# Tuning an antibody Fv against a DUF4176 protein

The target is a DUF4176 domain-containing protein from Lactobacillales: MVESKQLLPLGSIVLLEEGLQKLIIVGRGAIYRDQVTQEEVFADYMGAIYPIGVNPETTIFFQNENIDRVIFRGFSDEEEERFMEVYGKWEQELTISKKRPE

The starting antibody Fv is: VH: EVQLQQSGPELVKPGASVKVSCKASGYTFTEYYIYWVKQSHGKSLEWIGYINSGNGDTSYNQKFKGKATLTVDKSSSTAFMHLNSLTSEDSAVYYCARVPNRLLSAMKYWGQGTSVTVSS VL: DIVLTQSPASLAVSLGQRATISCKASQSVEILGVNALNWYQQKPGQPPKLLIYAASYRASAIPARFSGSGSGTDFTLNIHPVQEEDAATYYCQQLREEPYTFGGGTKLEIK

Co-folded model of the target and the binder:
């Protein structure tokens, strides 16, 4: 069993380490092309600047390890619990490398 | 580990120029700004400006326009600050620091500083 | 430019007591509900070390005796209880707008 990796629910609001801008989590388990390495990489979260919201030019990918503060924890119910079980299995089966937190 | 290694001390004459280097390691250089900060003896810190290590874009404190020029060499992961027409007022310790270029952030990772002394 | 005025310029505090350092901005440093005001500690011969970001959040590995508070234009750094290794100069910095200015510094000495 993939042990207890707890992702924050969608709609959670966070600050990253030393960051001065609040981010709202709008996606989880993002696969995207790293513009530096040109390889597909995996990130725990896709965030947008709160309260502005999704803007393709300002979308930020980050990992659990990058989060310093949780300002607000998003809505969670039985659907979220079920999703996390499916997500854990999906993540275990990925062959794409996780982008290293910096 | 994240490291910013600056070039060694400079002792120079008035009117000369100096180029301070800041070599980065332990992270993806092109995903960050390099900020530069001046600290004169017995005085506060002054923000000089930044360079985006990814695309070369710069921003300068107006006070340092014409005095400082910021550049990067991606192949060596090194940022440079060129100071021209040096006077005694340019004698200071100069720091580089990295900051993410996609998110406004506090300055956590600093170089060790480069002492520049301008004397006749 | 946003001017940051620190007070006092220097203070001496006995071991175990409280040091209180003020930083006042010439205009608000708030961005979208976050106060873009940071605190740094600097010891002789060393670069500044980040203590507090966004007015009140301790940076990684910073002891709990350091705390920041305030909003808008008025900010405070508190050190309690003061220890010998806290002898240093402390600077505030705003990131609200370029140029990203620093305060004039506050030198803390241990009596």
């Amino acid at each position: 069993m993939v042990e207890s990796k707890q992702l924050l629910p969608l709609g959670s609001i966070v600050l990253l380490e030393e960051g001065l801008q609040k981010l709202i989590i709008v996606g989880r388990g993002a696969i995207y092309r790293d513009q530096v390495t040109q390889e597909e990489v995996f990130a725990d979260y896709m965030g947008a600047i709160y309260p502005i919201g999704v803007n393709p030019e300002t979308t930020i990918f980050f990992q659990n390890e990058n989060i310093d503060r949780v300002i607000f924890r998003g809505f969670s119910d039985e659907e979220e619990e079920r999703f996390m079980e499916v997500y854990g299995k999906w993540e275990q089966e990925l062959t794409i490398s996780k982008k290293r937190p910096e | 580990e994240v490291q910013l290694q600056q070039s060694g001390p400079e002792l120079v004459k008035p009117g000369a120029s100096v180029k301070v280097s800041c070599k980065a390691s332990g992270y993806t250089f092109t995903e960050y700004y390099i900020y530069w900060v001046k600290q004169s003896h017995g005085k506060s810190l002054e923000w000089i400006g930044y360079i985006n290590s990814g695309n070369g874009d710069t921003s300068y404190n107006q006070k340092f326009k014409g005095k400082a020029t910021l550049t990067v060499d991606k192949s060596s992961s090194t940022a440079f600050m060129h100071l021209n027409s040096l006077t005694s007022e340019d004698s200071a310790v100069y720091y580089c620091a990295r900051v993410p270029n996609r998110l406004l952030s506090a300055m956590k990772y600093w170089g060790q500083g480069t002492s520049v002394t301008v004397s006749s | 430019d946003i001017v940051l005025t620190q007070s006092p310029a220097s203070l001496a505090v006995s071991l175990g007591q409280r040091a209180t350092i003020s930083c006042k901005a010439s205009q608000s440093v708030e961005i979208l509900g976050v106060n873009a005001l940071n605190w740094y500690q600097q010891k002789p011969g060393q670069p500044p070390k980040l203590l507090i970001y966004a007015a009140s959040y301790r940076a990684s590995a910073i002891p709990a005796r350091f705390s920041g508070s305030g909003s808008g234009t008025d900010f405070t750094l508190n050190i309690h209880p003061v220890q010998e290794e806290d002898a240093a100069t402390y600077y505030c910095q705003q990131l609200r707008e370029e140029p990203y200015t620093f305060g004039g510094g506050t030198k803390l000495e241990i009596k």

The site centres on a target loop, E17 to K22, where acidic E18 lies close to G19, hydrophobic L20 and basic K22. Strand residues including L15, L16, D68 and R69 flank it, and V36, K99 and E102 form a further patch.

Binder residues carry H: for the heavy chain or L: for the light chain, while target residues have no prefix. Numbering is sequential along each chain and follows no antibody scheme. Every structure and binding effect here is computed, and nothing has been measured. Each round is compared with the working design, the best so far.

## Round 1: H:E31N + L:A36V

Would H:E31N + L:A36V help or hurt the predicted interaction?

Result: Hurt, badly. H:E31 in CDR-H1 forms a salt bridge with K99, despite lying near the target's acidic D34 and E102. Asparagine gives up that charge, while valine adds bulk where L:A36 grazes L20. The variant has no reliable modelled position, so either change could be responsible.

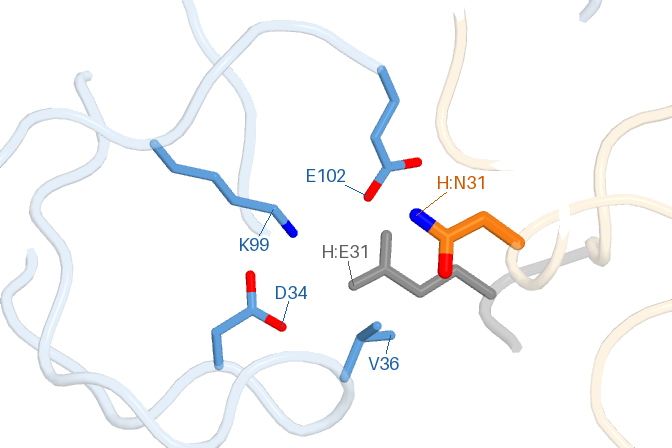
H:E31N near target D34, K99 and E102, with the old side chain gray, the new one orange and target residues blue. Throughout, dashed lines are the polar contacts of just the one model drawn; the discussion ignores those that don't recur across predictions.

## Round 2: H:L103Y + L:Y57E

Is the modelled interaction likely to be reinforced by H:L103Y + L:Y57E?

Result: No, likely undermined. In CDR-H3, H:Y103 keeps leucine's contact with L16 and trades Q21 for G19 and I60. In CDR-L2, L:E57 still touches L15 but replaces packing against R69 with a salt bridge. That charge pair may be a poor substitute for the ring.

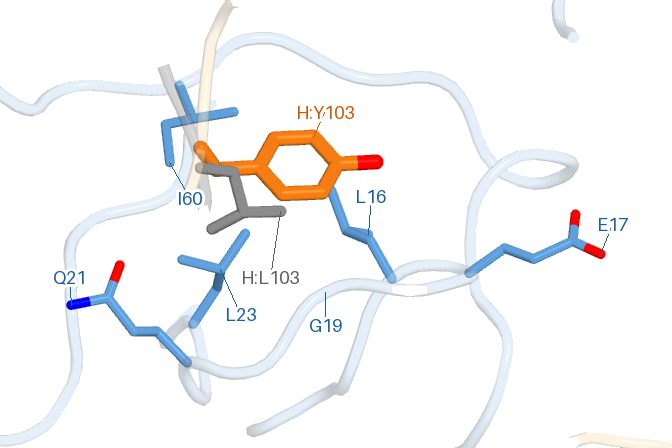
H:L103Y among target L16, G19, Q21 and I60.

## Round 3: L:A54F + L:R58F

Does L:A54F + L:R58F weaken or strengthen the predicted association?

Result: Weakens it greatly. The original CDR-L2 residues only brush the target, L:A54 at L20 and L:R58 at D68. No trustworthy complex emerges with two phenylalanines, perhaps because there is too little room for them.

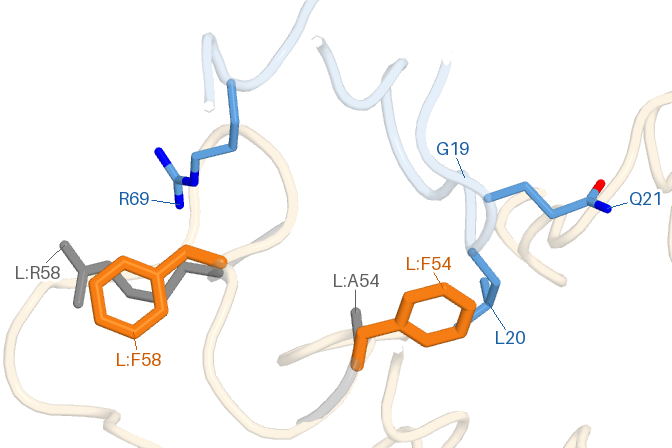
L:A54F + L:R58F laid onto the earlier design's pose, near target G19, L20 and R69.

## Round 4: H:S105D + H:K108R

How does predicted binding shift, if at all, with H:S105D + H:K108R?

Result: It shifts sharply downward. In CDR-H3, H:K108 forms a salt bridge with E18, and H:S105 skims E18, G19 and L20. The new contacts are uncertain. Aspartate may repel E18, and arginine, though still positive, may fit differently from lysine.

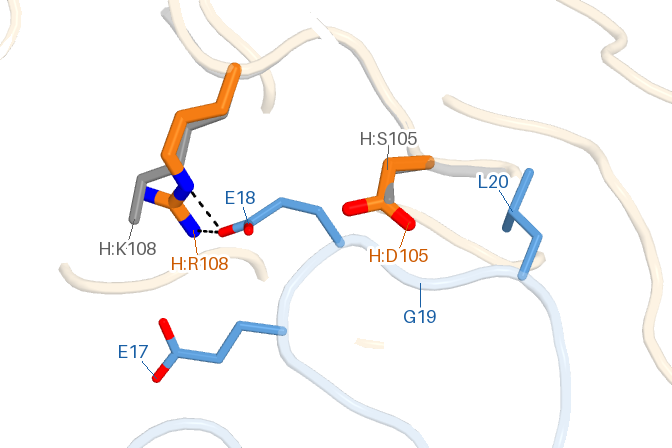
H:S105D + H:K108R beside target E17 to L20.

## Round 5: L:Y53N + L:L95Q

Would L:Y53N + L:L95Q help or hurt the computed interaction?

Result: Hurt, by a wide margin. Framework residue L:Y53 lies against E18, G19 and D68 and hydrogen-bonds to D68, while L:L95 in CDR-L3 meets L20. The variant cannot be placed reliably, plausibly because polar amides replace both packing surfaces.

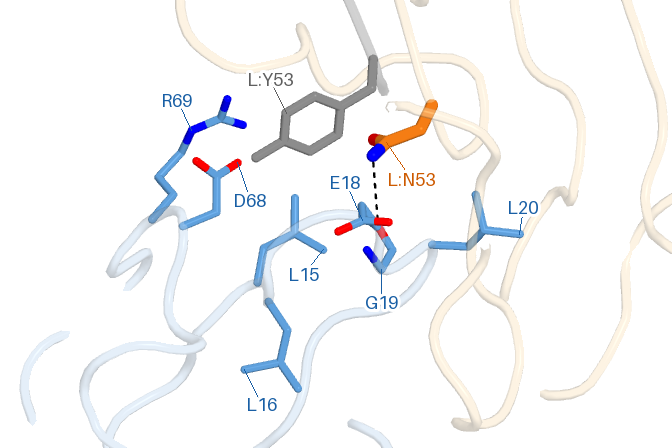
L:Y53N near target E18, G19 and D68.

## Round 6: H:L104V + H:A106I

Is H:L104V + H:A106I expected to reinforce the interaction?

Result: No, it is expected to undermine it severely. These CDR-H3 residues make backbone-to-backbone hydrogen bonds, H:L104 with L20 and H:A106 with E18, and the leucine also rests on L20 and Q21. Valine and isoleucine branch next to the backbone and may disturb this pairing, though no dependable structure shows it.

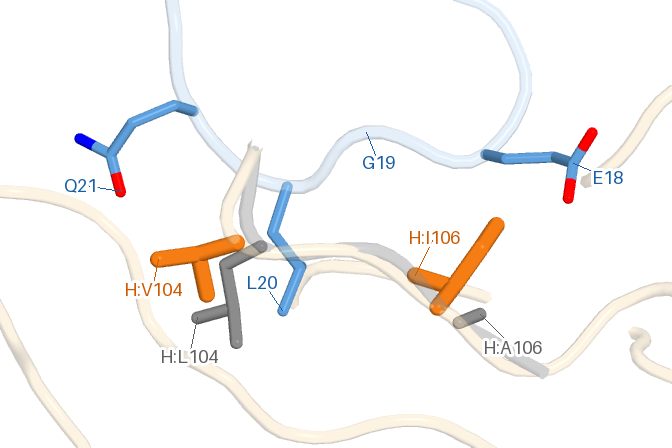
H:L104V + H:A106I along target E18 to Q21.

## Round 7: H:L103Y + H:L104H

Does H:L103Y + H:L104H weaken or strengthen the modelled association?

Result: Strengthens it, and both changes enter the working design. Where H:L103 touches L16 and Q21, tyrosine touches L16 and G19 and hydrogen-bonds to the E17 backbone. H:H104 preserves leucine's backbone bonds and packing, and neighbouring H:R102 gains a hydrogen bond to the F61 backbone.

The added bonds may explain the gain. However, H:L103Y also appears in the unfavorable pair of round 2, so tyrosine alone cannot be credited.

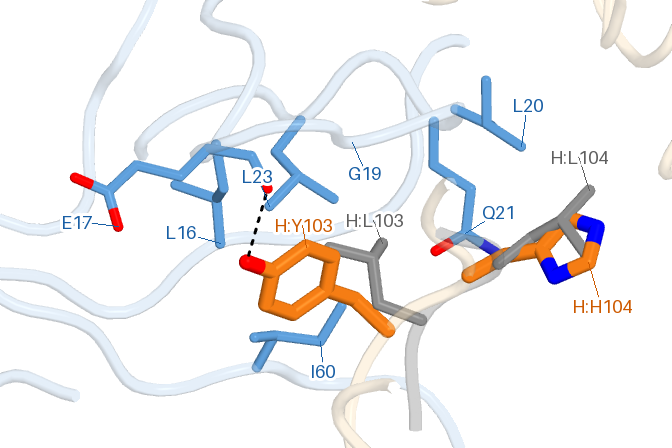
H:L103Y + H:L104H with target L16, E17, G19, L20 and Q21.

## Round 8: H:Y103A + L:G33L

Can you tell how computed binding shifts with H:Y103A + L:G33L?

Result: It shifts far downward. Alanine removes the side chain that reaches L16, E17 and G19. Leucine replaces a CDR-L1 glycine near K22 and may strain that loop. With no credible complex, both explanations remain open.

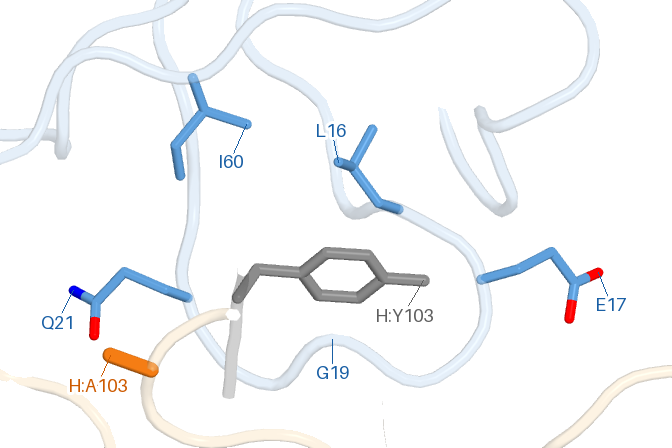
H:Y103A near target L16, E17 and G19.

## Round 9: L:V34D + L:Y53F

Would L:V34D + L:Y53F help or hurt the predicted interaction?

Result: Neither, really, and the working design stays as it is. L:V34 in CDR-L1 sits against L20 and K22. Aspartate sits against Q21 and K22, forming a salt bridge with K22 and a hydrogen bond to its backbone. L:F53 keeps E18 and G19 but loses D68. Hydrogen bonds from H:T28 to E102 and H:H104 to Q21 also vanish, so gains and losses may cancel.

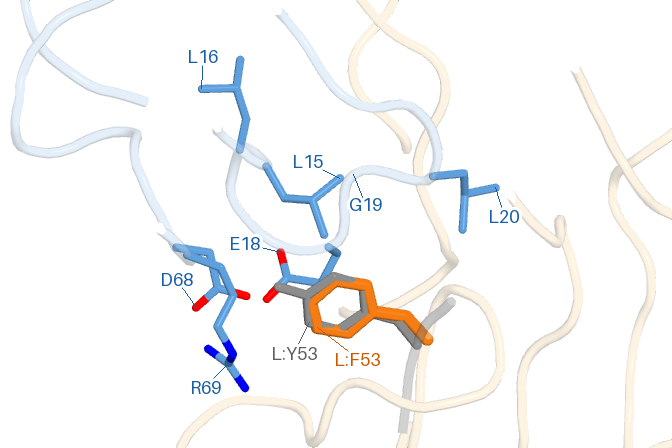
L:Y53F beside target E18, G19 and D68.

## Round 10: H:S105I + L:R58N

Is the modelled interaction likely to be reinforced by H:S105I + L:R58N?

Result: No, likely much undermined. H:S105 now nestles against E18, where isoleucine may be too bulky. L:R58 bonds to R69 through its own backbone, which asparagine could also do, so that contact explains little. The variant's placement is unresolved.

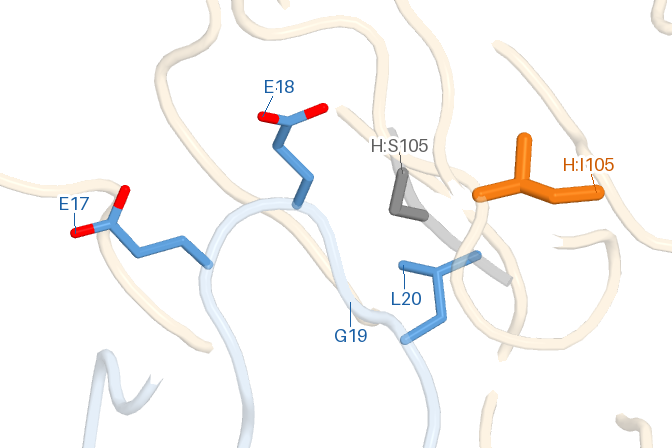
H:S105I next to target E17 to L20.

## Round 11: H:Y32R + H:H104Y

Does H:Y32R + H:H104Y weaken or strengthen the computed association?

Result: Weakens it markedly, leaving no convincing complex. H:Y32 in CDR-H1 only grazes E102, whereas H:H104 holds L20 and Q21 through backbone bonds and packing. Tyrosine may be too large for a spot that accepts leucine and histidine, although the arginine could also be at fault.

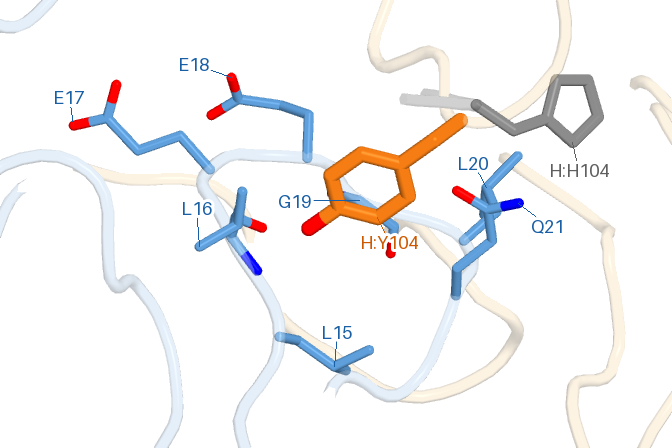
H:H104Y laid onto the earlier design's pose, near target G19, L20 and Q21.

## Round 12: L:Y53S + L:Y57F

Which way, if any, does predicted binding shift with L:Y53S + L:Y57F?

Result: Steeply downward. Serine removes the ring covering E18, G19 and D68, while phenylalanine removes only a hydroxyl from the residue facing L15 and R69. Serine is the likelier cause, but there is no reliable structure to confirm it.

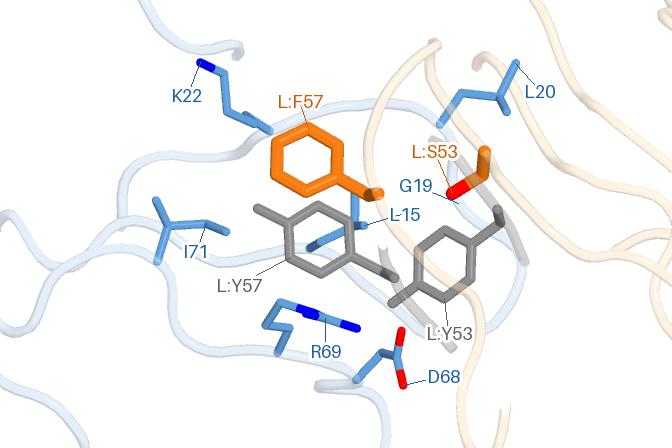
L:Y53S + L:Y57F with target L15, G19, D68 and R69.

## Round 13: H:Y27W + L:V34D

Would H:Y27W + L:V34D help or hurt the modelled interaction?

Result: Help, and both changes are carried forward. L:D34 again exchanges valine's L20 contact for Q21 and engages both the charge and the backbone of K22. In CDR-H1, H:W27 hardly reaches E102, just like the tyrosine it replaces.

The K22 pairing is the most visible explanation, and it comes despite H:H104 losing Q21 and L:L32 losing P51. An indirect contribution from tryptophan remains possible.

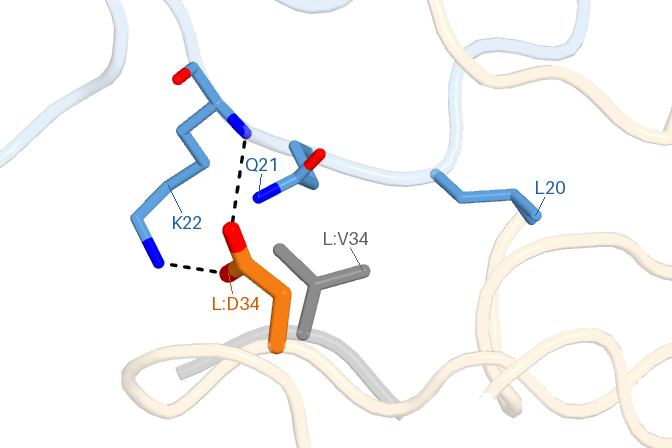
L:V34D beside target L20, Q21 and K22.

## Round 14: H:T30A + L:Y53F

Is the computed interaction likely to be reinforced by H:T30A + L:Y53F?

Result: Yes, likely reinforced, and the working design takes both changes. In CDR-H1, H:A30 settles against V36, which threonine scarcely meets. L:F53 gives up the hydrogen bond to D68 but, unlike in round 9, stays packed against it as well as E18 and G19.

A small nonpolar residue seems to suit V36, and the ring at L:53 appears to matter more than its hydroxyl.

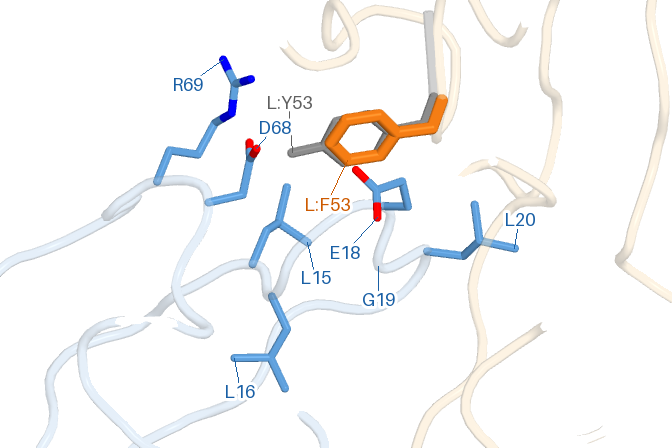
L:Y53F among target E18, G19, L20 and D68.

## Round 15: H:A30F + L:F53M

Does H:A30F + L:F53M weaken or strengthen the predicted association?

Result: Weakens it greatly. H:F30 still meets V36, but L:M53 loses G19 and D68, retaining only E18. E18 in turn loses its salt bridge with H:K108 and its contact with L:L50, and H:R102 no longer bonds to N66. A flat ring at L:53 may organize this area in a way that flexible methionine cannot.

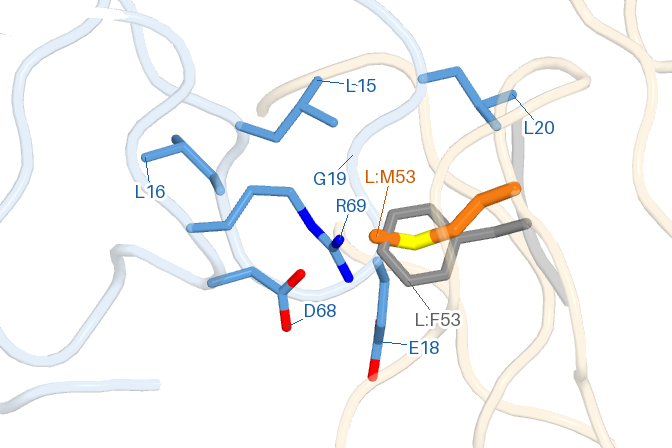
L:F53M near target E18, G19 and D68.

## Round 16: L:Y57R + L:L95Y

How does modelled binding shift, if at all, with L:Y57R + L:L95Y?

Result: It drops a long way. L:Y57 lies across L15, R69 and I71, and L:L95 touches L20. Arginine may be repelled by R69 and tyrosine may crowd L20, but the new arrangement is too uncertain to tell.

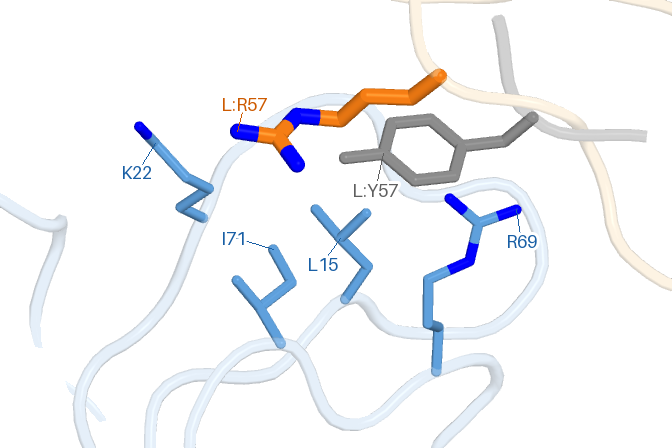
L:Y57R with target L15, K22, R69 and I71.

## Round 17: H:T28F + L:D34W

Would H:T28F + L:D34W help or hurt the computed interaction?

Result: Hurt, heavily. H:F28 loses threonine's hydrogen bonds to E102. L:W34 rests on L20 and Q21 but forfeits aspartate's hold on K22. Elsewhere, contacts with V36 and N66 disappear while new ones form, including a salt bridge from H:R98 to E18. These apparently cannot replace well-matched polar pairs.

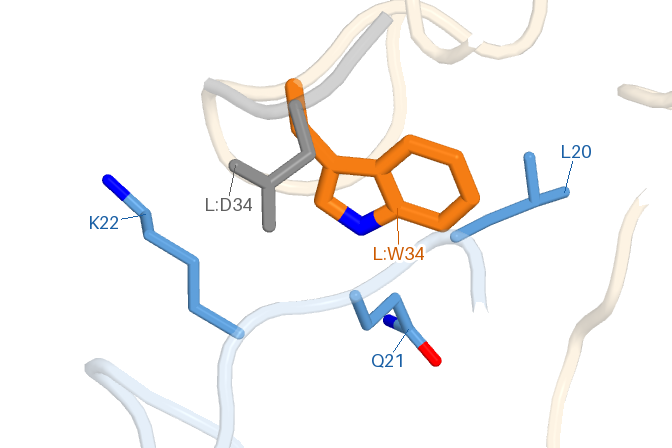
L:D34W next to target L20, Q21 and K22.

## Round 18: H:Y32N + L:Y57M

Is H:Y32N + L:Y57M predicted to reinforce the interaction?

Result: No, it is predicted to undermine it severely. H:Y32 now hydrogen-bonds to E102, which the shorter asparagine may not reach. Methionine lacks the flat face that L:Y57 presents to L15, R69 and I71. No dependable complex forms in the prediction, so the two effects stay unresolved.

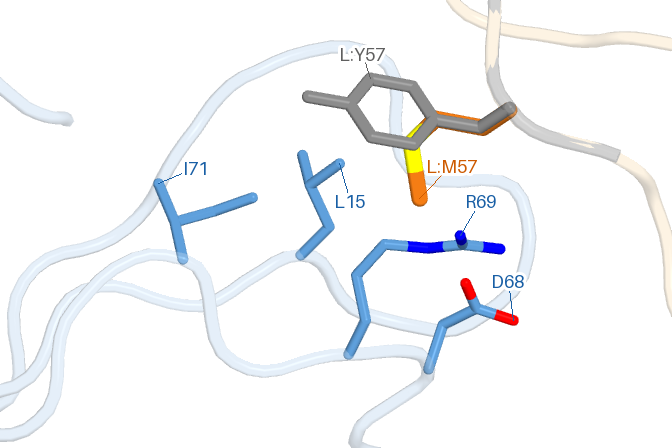
L:Y57M laid onto the earlier design's pose, near target L15, R69 and I71.

## The final design

The best design comes from round 14 and carries H:Y27W + H:T30A + H:L103Y + H:L104H + L:V34D + L:Y53F. It is predicted to bind far better than the start, with a confidently modelled interface.

Its sequence is: VH: EVQLQQSGPELVKPGASVKVSCKASGWTFAEYYIYWVKQSHGKSLEWIGYINSGNGDTSYNQKFKGKATLTVDKSSSTAFMHLNSLTSEDSAVYYCARVPNRYHSAMKYWGQGTSVTVSS VL: DIVLTQSPASLAVSLGQRATISCKASQSVEILGDNALNWYQQKPGQPPKLLIFAASYRASAIPARFSGSGSGTDFTLNIHPVQEEDAATYYCQQLREEPYTFGGGTKLEIK

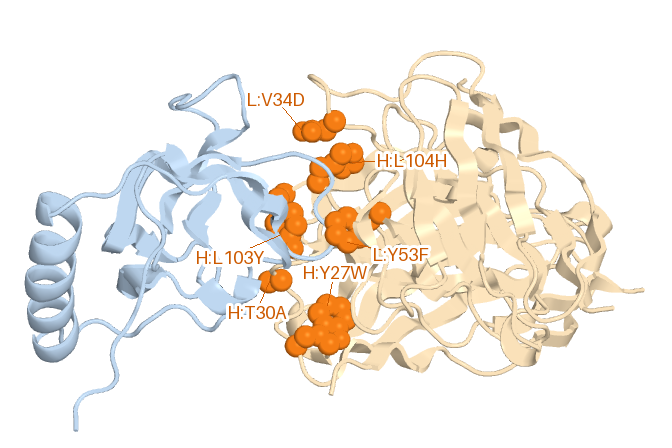
The whole final complex, with the target pale blue, the binder pale orange and side chains that differ from the start as orange spheres.

## What this target wants

Because changes come in pairs, each preference is an inference. The predictions favor a CDR-H3 whose backbone pairs with L20 and E18, using histidine or leucine at H:104, small residues at H:105 and H:106, and lysine at H:108 for the charge of E18. Tyrosine at H:103, alongside histidine, adds a bond to the E17 backbone.

On the light chain, they favor aspartate at L:34 facing K22, an aromatic ring at L:53 over E18, G19 and D68, tyrosine at L:57 across L15 and R69, and leucine at L:95 against L20. In CDR-H1, they favor alanine at H:30 beside V36, with H:T28 and H:Y32 bonding to E102 and H:E31 pairing with K99.

The predictions argue against removing the rings at L:53 and L:57, enlarging the small residues around the E18 to K22 stretch, placing an acid beside E18, or trading matched polar contacts for hydrophobic bulk.